# Mutating a minibinder against a CheW-like domain

The target is a CheW-like domain-containing protein from Geobacteraceae.

Target sequence: MEERLLLFTLHGKGYAFELQEVAEVMEPLESYPIPKAPPHFVGLINFHGALTALVDLRLYLGQGRQTRNQGKVLVLDTRLAGLALWVDGVQSVVPASTVLARSAGDGGLWDEVLETAQGAYRLLRVGTLLDSLEKGLAGSA

Starting binder: SEEEIEAGKRRFREAMALYGELRRLQAMPGTPGVLARIEEVETRIWQIVAAPTFAPHHDRLRRQQ

Folding the sequences together gives this model.
Amino acid sequence: MEERLLLFTLHGKGYAFELQEVAEVMEPLESYPIPKAPPHFVGLINFHGALTALVDLRLYLGQGRQTRNQGKVLVLDTRLAGLALWVDGVQSVVPASTVLARSAGDGGLWDEVLETAQGAYRLLRVGTLLDSLEKGLAGSA
Amino acid sequence: SEEEIEAGKRRFREAMALYGELRRLQAMPGTPGVLARIEEVETRIWQIVAAPTFAPHHDRLRRQQ
């Protein structure tokens, strides 16, 4: 099967996930506030019967809080995490073959930057993001 | 799977009951007993969120070892 990429934006910057890591793209929705959670854990949502934590990814990356009723929500594959990400917008789904070049990332949340005709996209991995989020929780105790 | 869906529904109902209890407690005078119970309820709500978020990731890492 041809690998595909979900291209999205945060604060005018390009990001990507492999499409298989994303279960669904949704419109922003109301969530139940989570007591004691860090600010980027916006709330609790019910995704097809599964409790899912909604994280403001823009806020987590230090790029400012999301604007209410704007953006999109990326619900991650439930086999990978009970997590959904609030992002600024989704641009497109493209075949990985459209990537013109790959360069090194910053060594943090993305280790690759994908060059495309539409610009540069920072490739995120759910596992790396989860490790980062979990480490942040241990530090807040 | 149907079992996973039902488990998620049970956890969601538990969370809604805890939110209901939290609202009731917050409307009461802030005695030490009430404040202690609020803390317990808030902690339980957070625990319900945290376990499902990371459990699949931990399960996959464990299986790879």

Every structure and outcome here is a computed prediction, and none has been tested in the laboratory.

## Round 1: E42K

Predicted affinity falls sharply with E42K. In the starting design, Glu42 on the binder's second helix rests against the target's Pro35 and Lys36. The variant cannot be placed reliably on the target, so its contacts are unknown, but repulsion between the new lysine and Lys36 is a plausible cause. The starting design remains the running best.

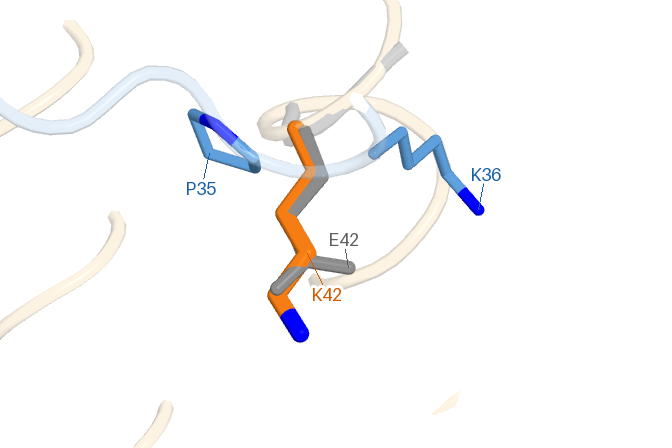
E42K, laid onto the earlier design's pose, is shown with the old side chain in gray, the new one in orange, and target Pro35 and Lys36 in blue. Dashes in these pictures mark polar contacts in a single prediction; the text follows the consensus of the predictions, so the two can differ.

## Round 2: I45Y and H57I

Together, I45Y and H57I are predicted to be harmful, and neither is kept. Both lie on the second helix, where Ile45 touches target Pro35, while His57 lies against target Gly127 and Leu130 and hydrogen-bonds to Asp131. The variant's binding geometry is uncertain. An isoleucine side chain cannot make that hydrogen bond, and tyrosine may crowd Pro35, but the two effects cannot be separated.

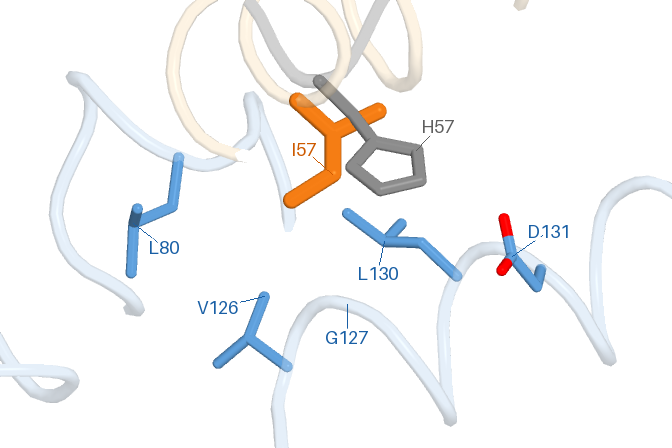
H57I is shown near target Leu80, Gly127, Leu130 and Asp131.

## Round 3: F12Y

With F12Y, predicted affinity rises, and the variant becomes the running best. Phe12, on the binder's first helix, contacts target Tyr32, Asn46 and Leu51; tyrosine keeps Asn46 and Leu51 but leaves Tyr32. Its hydroxyl may suit the partly polar surroundings of Asn46, although no new hydrogen bond appears in this round to explain the gain.

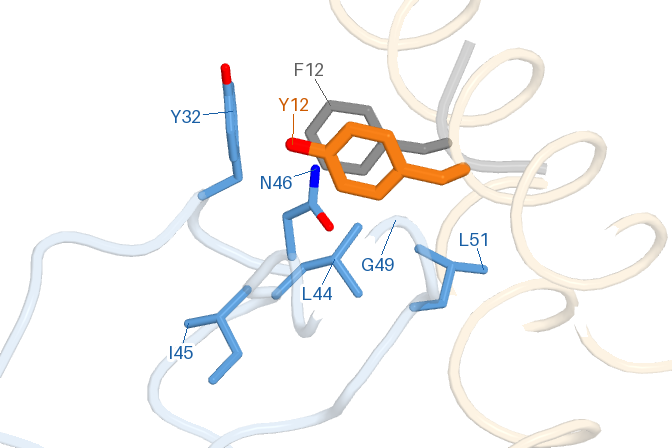
F12Y is shown with target Tyr32, Leu44, Asn46 and Leu51.

## Round 4: G8S

G8S is predicted to be helpful and is carried forward. Gly8, on the first helix, only grazes target Gly49, Ala50 and Leu51. Serine settles against Ala50 and hydrogen-bonds to the backbone of Leu51. A small polar side chain seems well suited to bridging this gap to the target's main chain.

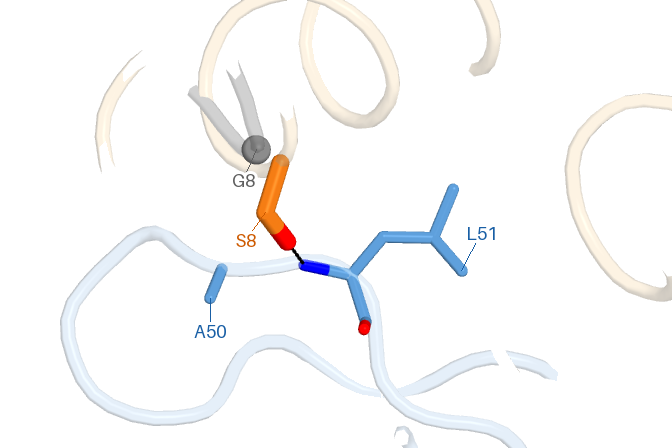
G8S is shown beside target Ala50 and Leu51.

## Round 5: Y19K

Predicted affinity falls steeply with Y19K, so tyrosine stays. On the first helix, Tyr19 lies against target Tyr32 and Pro33 and hydrogen-bonds to the Pro33 backbone. Lysine keeps that bond and the Tyr32 contact but loses the packing against proline. A flexible, charged chain is probably a poor substitute for a flat ring on this largely nonpolar surface.

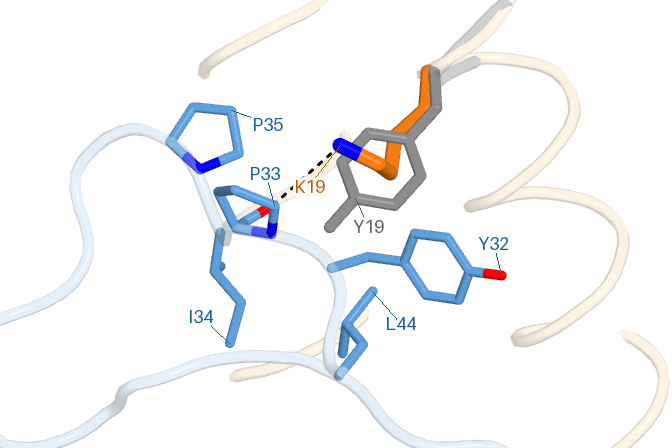
Y19K is shown with target Tyr32, Pro33 and Leu44.

## Round 6: Y19L

Y19L is predicted to be harmful and is set aside. Leucine still reaches target Tyr32, but loses both the packing and the hydrogen bond at Pro33. Binder Tyr12 also gives up a contact that it now has with target Leu44. Hydrophobic character alone appears insufficient at position 19.

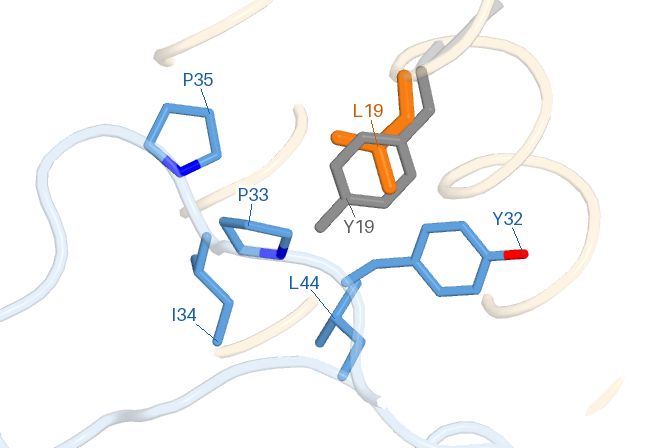
Y19L is shown against target Tyr32, Pro33 and Leu44.

## Round 7: F54M

Predicted affinity holds steady with F54M, and the running best keeps phenylalanine. On the second helix, Phe54 meets a helical stretch of the target at Leu130, Leu133, Glu134 and Leu137. Methionine retains only Leu133 and Glu134, and binder Arg60 comes away from target Leu80. Its pliable, nonpolar chain may cover enough of the patch to make these losses tolerable.

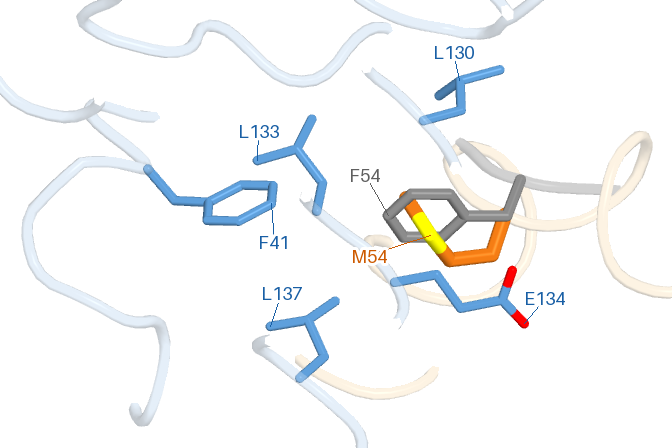
F54M is shown among target Phe41, Leu130, Leu133, Glu134 and Leu137.

## Round 8: Y19F

With Y19F, predicted affinity falls, and the mutation is dropped. Phenylalanine preserves the packing against target Tyr32 and Pro33 and even adds Leu44, but it has no hydroxyl to offer the Pro33 backbone. Read alongside lysine and leucine, this suggests that position 19 needs both a ring and a hydrogen-bond donor, which tyrosine combines.

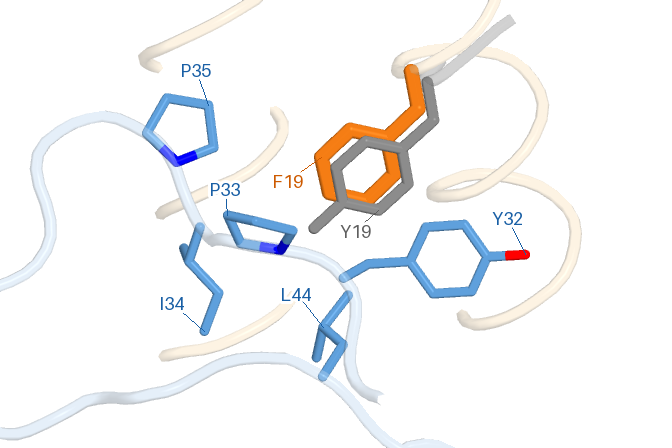
Y19F is shown near target Tyr32, Pro33 and Leu44.

## Round 9: P56M

P56M is predicted to be harmless but brings no gain, so proline stays. Pro56, on the second helix, sits against a target loop at Leu80 and Ala81. Methionine touches only Ala81, and binder Thr53 loses its contact with target Leu83. The exact packing along this loop seems to have some latitude.

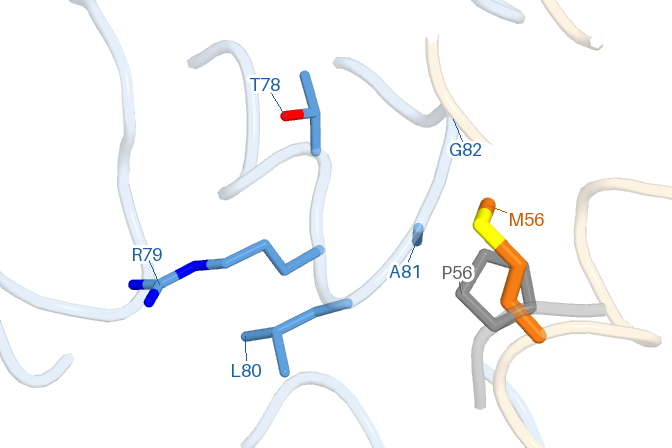
P56M is shown beside target residues Thr78 through Gly82.

## Round 10: E39D

Predicted affinity rises with E39D, which joins the running best. Glutamate and aspartate at this second-helix position both form a salt bridge with target Lys36. Elsewhere, binder Phe54 gains a contact with target Phe41. The shorter acid may sacrifice less freedom of motion in forming the bridge, though the contacts do not settle the cause.

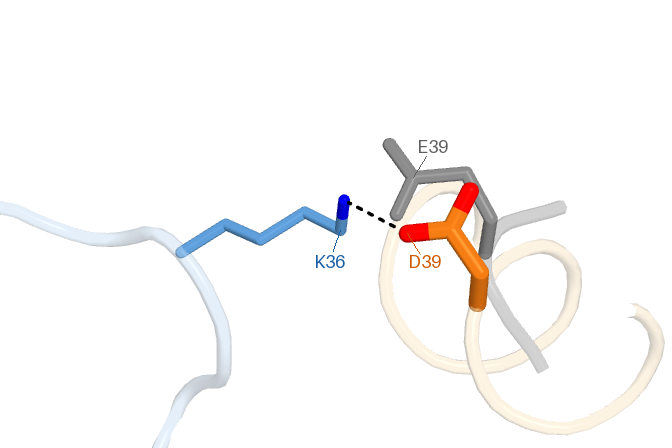
E39D is shown with target Lys36.

## Round 11: T43D

T43D is predicted to be harmful and is not retained. In the running best, Thr43 on the second helix touches target Lys36 and hydrogen-bonds to it. Aspartate turns that bond into a salt bridge, and binder Arg60 gains a hydrogen bond to the backbone of target Arg79.

However, binder Trp46 loses contact with Lys36, binder Phe54 leaves target Phe41, and the backbone hydrogen bond between binder Thr53 and target Gly82 disappears. Since Lys36 already pairs with binder Asp39, another acid may add too little to offset these losses.

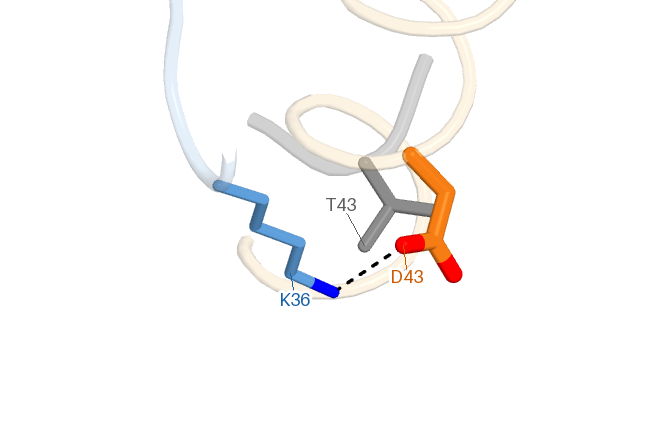
T43D is shown next to target Lys36.

## Round 12: P52Q

P52Q is predicted to be helpful, giving a new running best. Pro52 has no consistent contact with the target, whereas glutamine reaches target Leu51. Binder Arg60 gains a hydrogen bond to the backbone of target Leu80, although binder Phe54 loses target Phe41. Proline lacks a backbone NH, so replacing it may also let the second helix sit more comfortably.

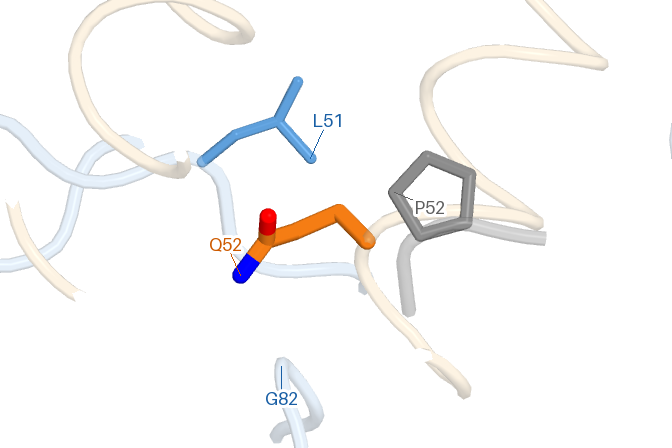
P52Q is shown with target Leu51 and Gly82.

## Round 13: Y12E

Y12E leaves predicted affinity about level, and tyrosine is kept. Binder Tyr12 lies against target Leu44, Asn46 and Leu51; glutamate instead contacts Ala50 and Leu51 and hydrogen-bonds to the Leu51 backbone. Binder Ser8 loses its own Ala50 contact and Leu51 hydrogen bond, and binder Gln52 leaves Leu51. Meanwhile, the binder's Met16 and Tyr19 pick up Leu51 and Leu44, respectively. The same target surface seems largely to change partners, with little net effect.

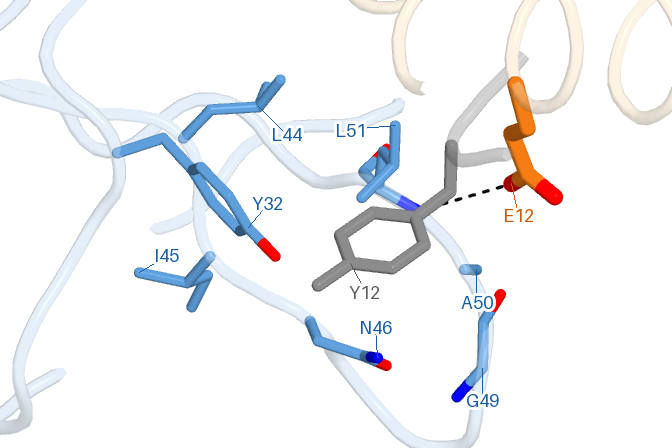
Y12E is shown among target Leu44, Asn46, Ala50 and Leu51.

## Round 14: E4L and E42W

Predicted affinity rises when E4L and E42W are made together, and both are carried forward. Position 4, on the first helix, makes no lasting target contact as either residue. At position 42, tryptophan keeps glutamate's contacts with target Pro35 and Lys36 and extends to Pro33, in keeping with the tendency of aromatic rings to lie against prolines.

Binder Tyr12 gains a hydrogen bond to target Asn46, and the binder's Tyr19 and Val49 reach target Leu44 and Ala53, respectively. Binder Thr43 no longer packs against Lys36, nor binder Ile45 against Pro35. Tryptophan makes the more visible change, but leucine could favor the helical fold, so the gain belongs to the pair.

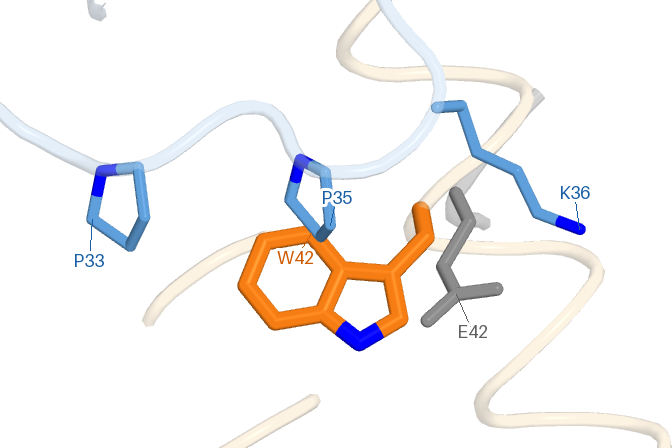
E42W is shown with target Pro33, Pro35 and Lys36.

## Round 15: H57Q

H57Q is predicted to be harmless, with no advantage over the running best, which keeps histidine. Glutamine loses contact with target Gly127 but still touches Leu130 and hydrogen-bonds to Asp131. Its amide appears able to take over histidine's polar role.

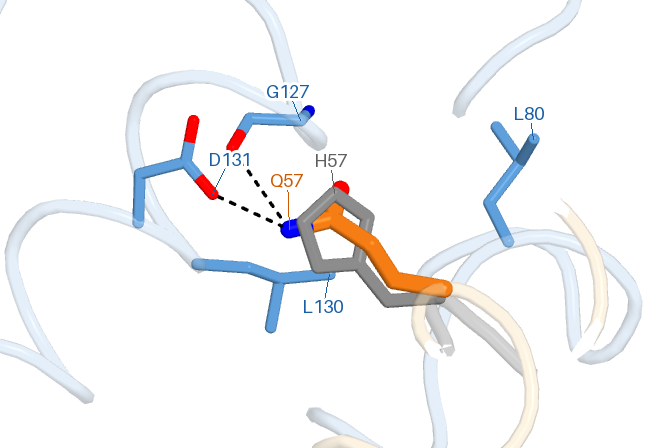
H57Q is shown near target Gly127, Leu130 and Asp131.

## Round 16: W46I and R60I

With W46I and R60I, predicted affinity falls, and both are discarded. On the second helix, Trp46 spreads across target Ile34, Lys36, Ala37, Pro38, Phe41 and Leu137, whereas isoleucine reaches only Lys36. Further along, Ile60 still touches target Leu80 but lacks arginine's hydrogen bonds to the backbone of Arg79 and Leu80. Binder Ser8 also loses its hold on target Ala50 and Leu51.

New links from binder Val49, Gln52 and His57 to target Phe41, Leu51 and Leu80, respectively, do not appear to compensate. Removing the broad ring is a plausible cost, but neither mutation is tested alone.

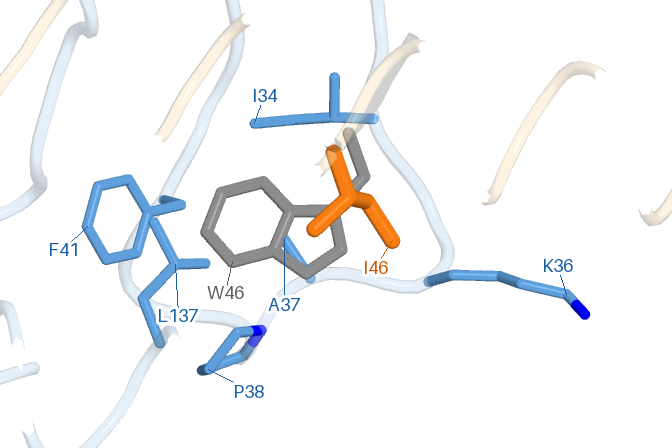
W46I is shown among target Ile34, Lys36, Ala37, Pro38, Phe41 and Leu137.

## Round 17: K9Y

Predicted affinity is essentially unchanged by K9Y, so lysine stays. Lys9, on the first helix, touches target Gly49, and tyrosine adds Ala50. In exchange, binder Ser8 loses a hydrogen bond to the backbone of target Leu51, as does binder Arg60 to that of target Arg79. The gain and losses may roughly cancel.

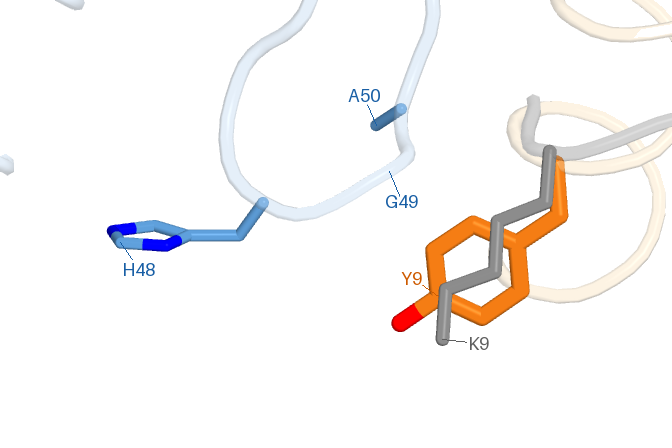
K9Y is shown beside target His48, Gly49 and Ala50.

## The overall best design

The best design carries E4L, G8S, F12Y, E39D, E42W and P52Q. Its predicted affinity is far above that of the starting binder, and its interface is modelled with confidence.

Final binder: SEELIEASKRRYREAMALYGELRRLQAMPGTPGVLARIDEVWTRIWQIVAAQTFAPHHDRLRRQQ

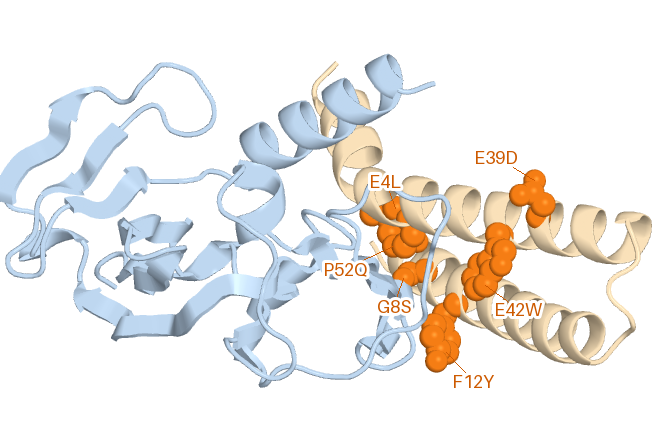
The whole final complex is shown with the target in pale blue, the binder in pale orange, and side chains that differ from the start as orange spheres.

## What this target wants from a binder

Along the target loop from Tyr32 to Pro38, the predictions favor aromatic side chains. Binder position 19 prefers tyrosine, apparently for both its ring and its hydroxyl. Tryptophans at 42 and 46 cover the loop broadly, though the evidence for each comes from paired mutations. Target Lys36 pairs with an acid at binder position 39, preferably aspartate.

Around target Asn46 to Leu51, the favored binder residues combine packing with polar groups: serine at 8, tyrosine or glutamate at 12, and glutamine at 52. The target's helical patch suits a sizeable nonpolar residue at binder position 54 and a hydrogen-bonding one at 57. Binder positions 9 and 56 tolerate the alternatives tried.

The predictions argue against lysine at 42, an extra acid at 43, and lysine, leucine or phenylalanine at 19, as well as I45Y with H57I and W46I with R60I. They favor mutations that fit the rest of the interface, since even a new salt bridge can accompany a fall in predicted affinity.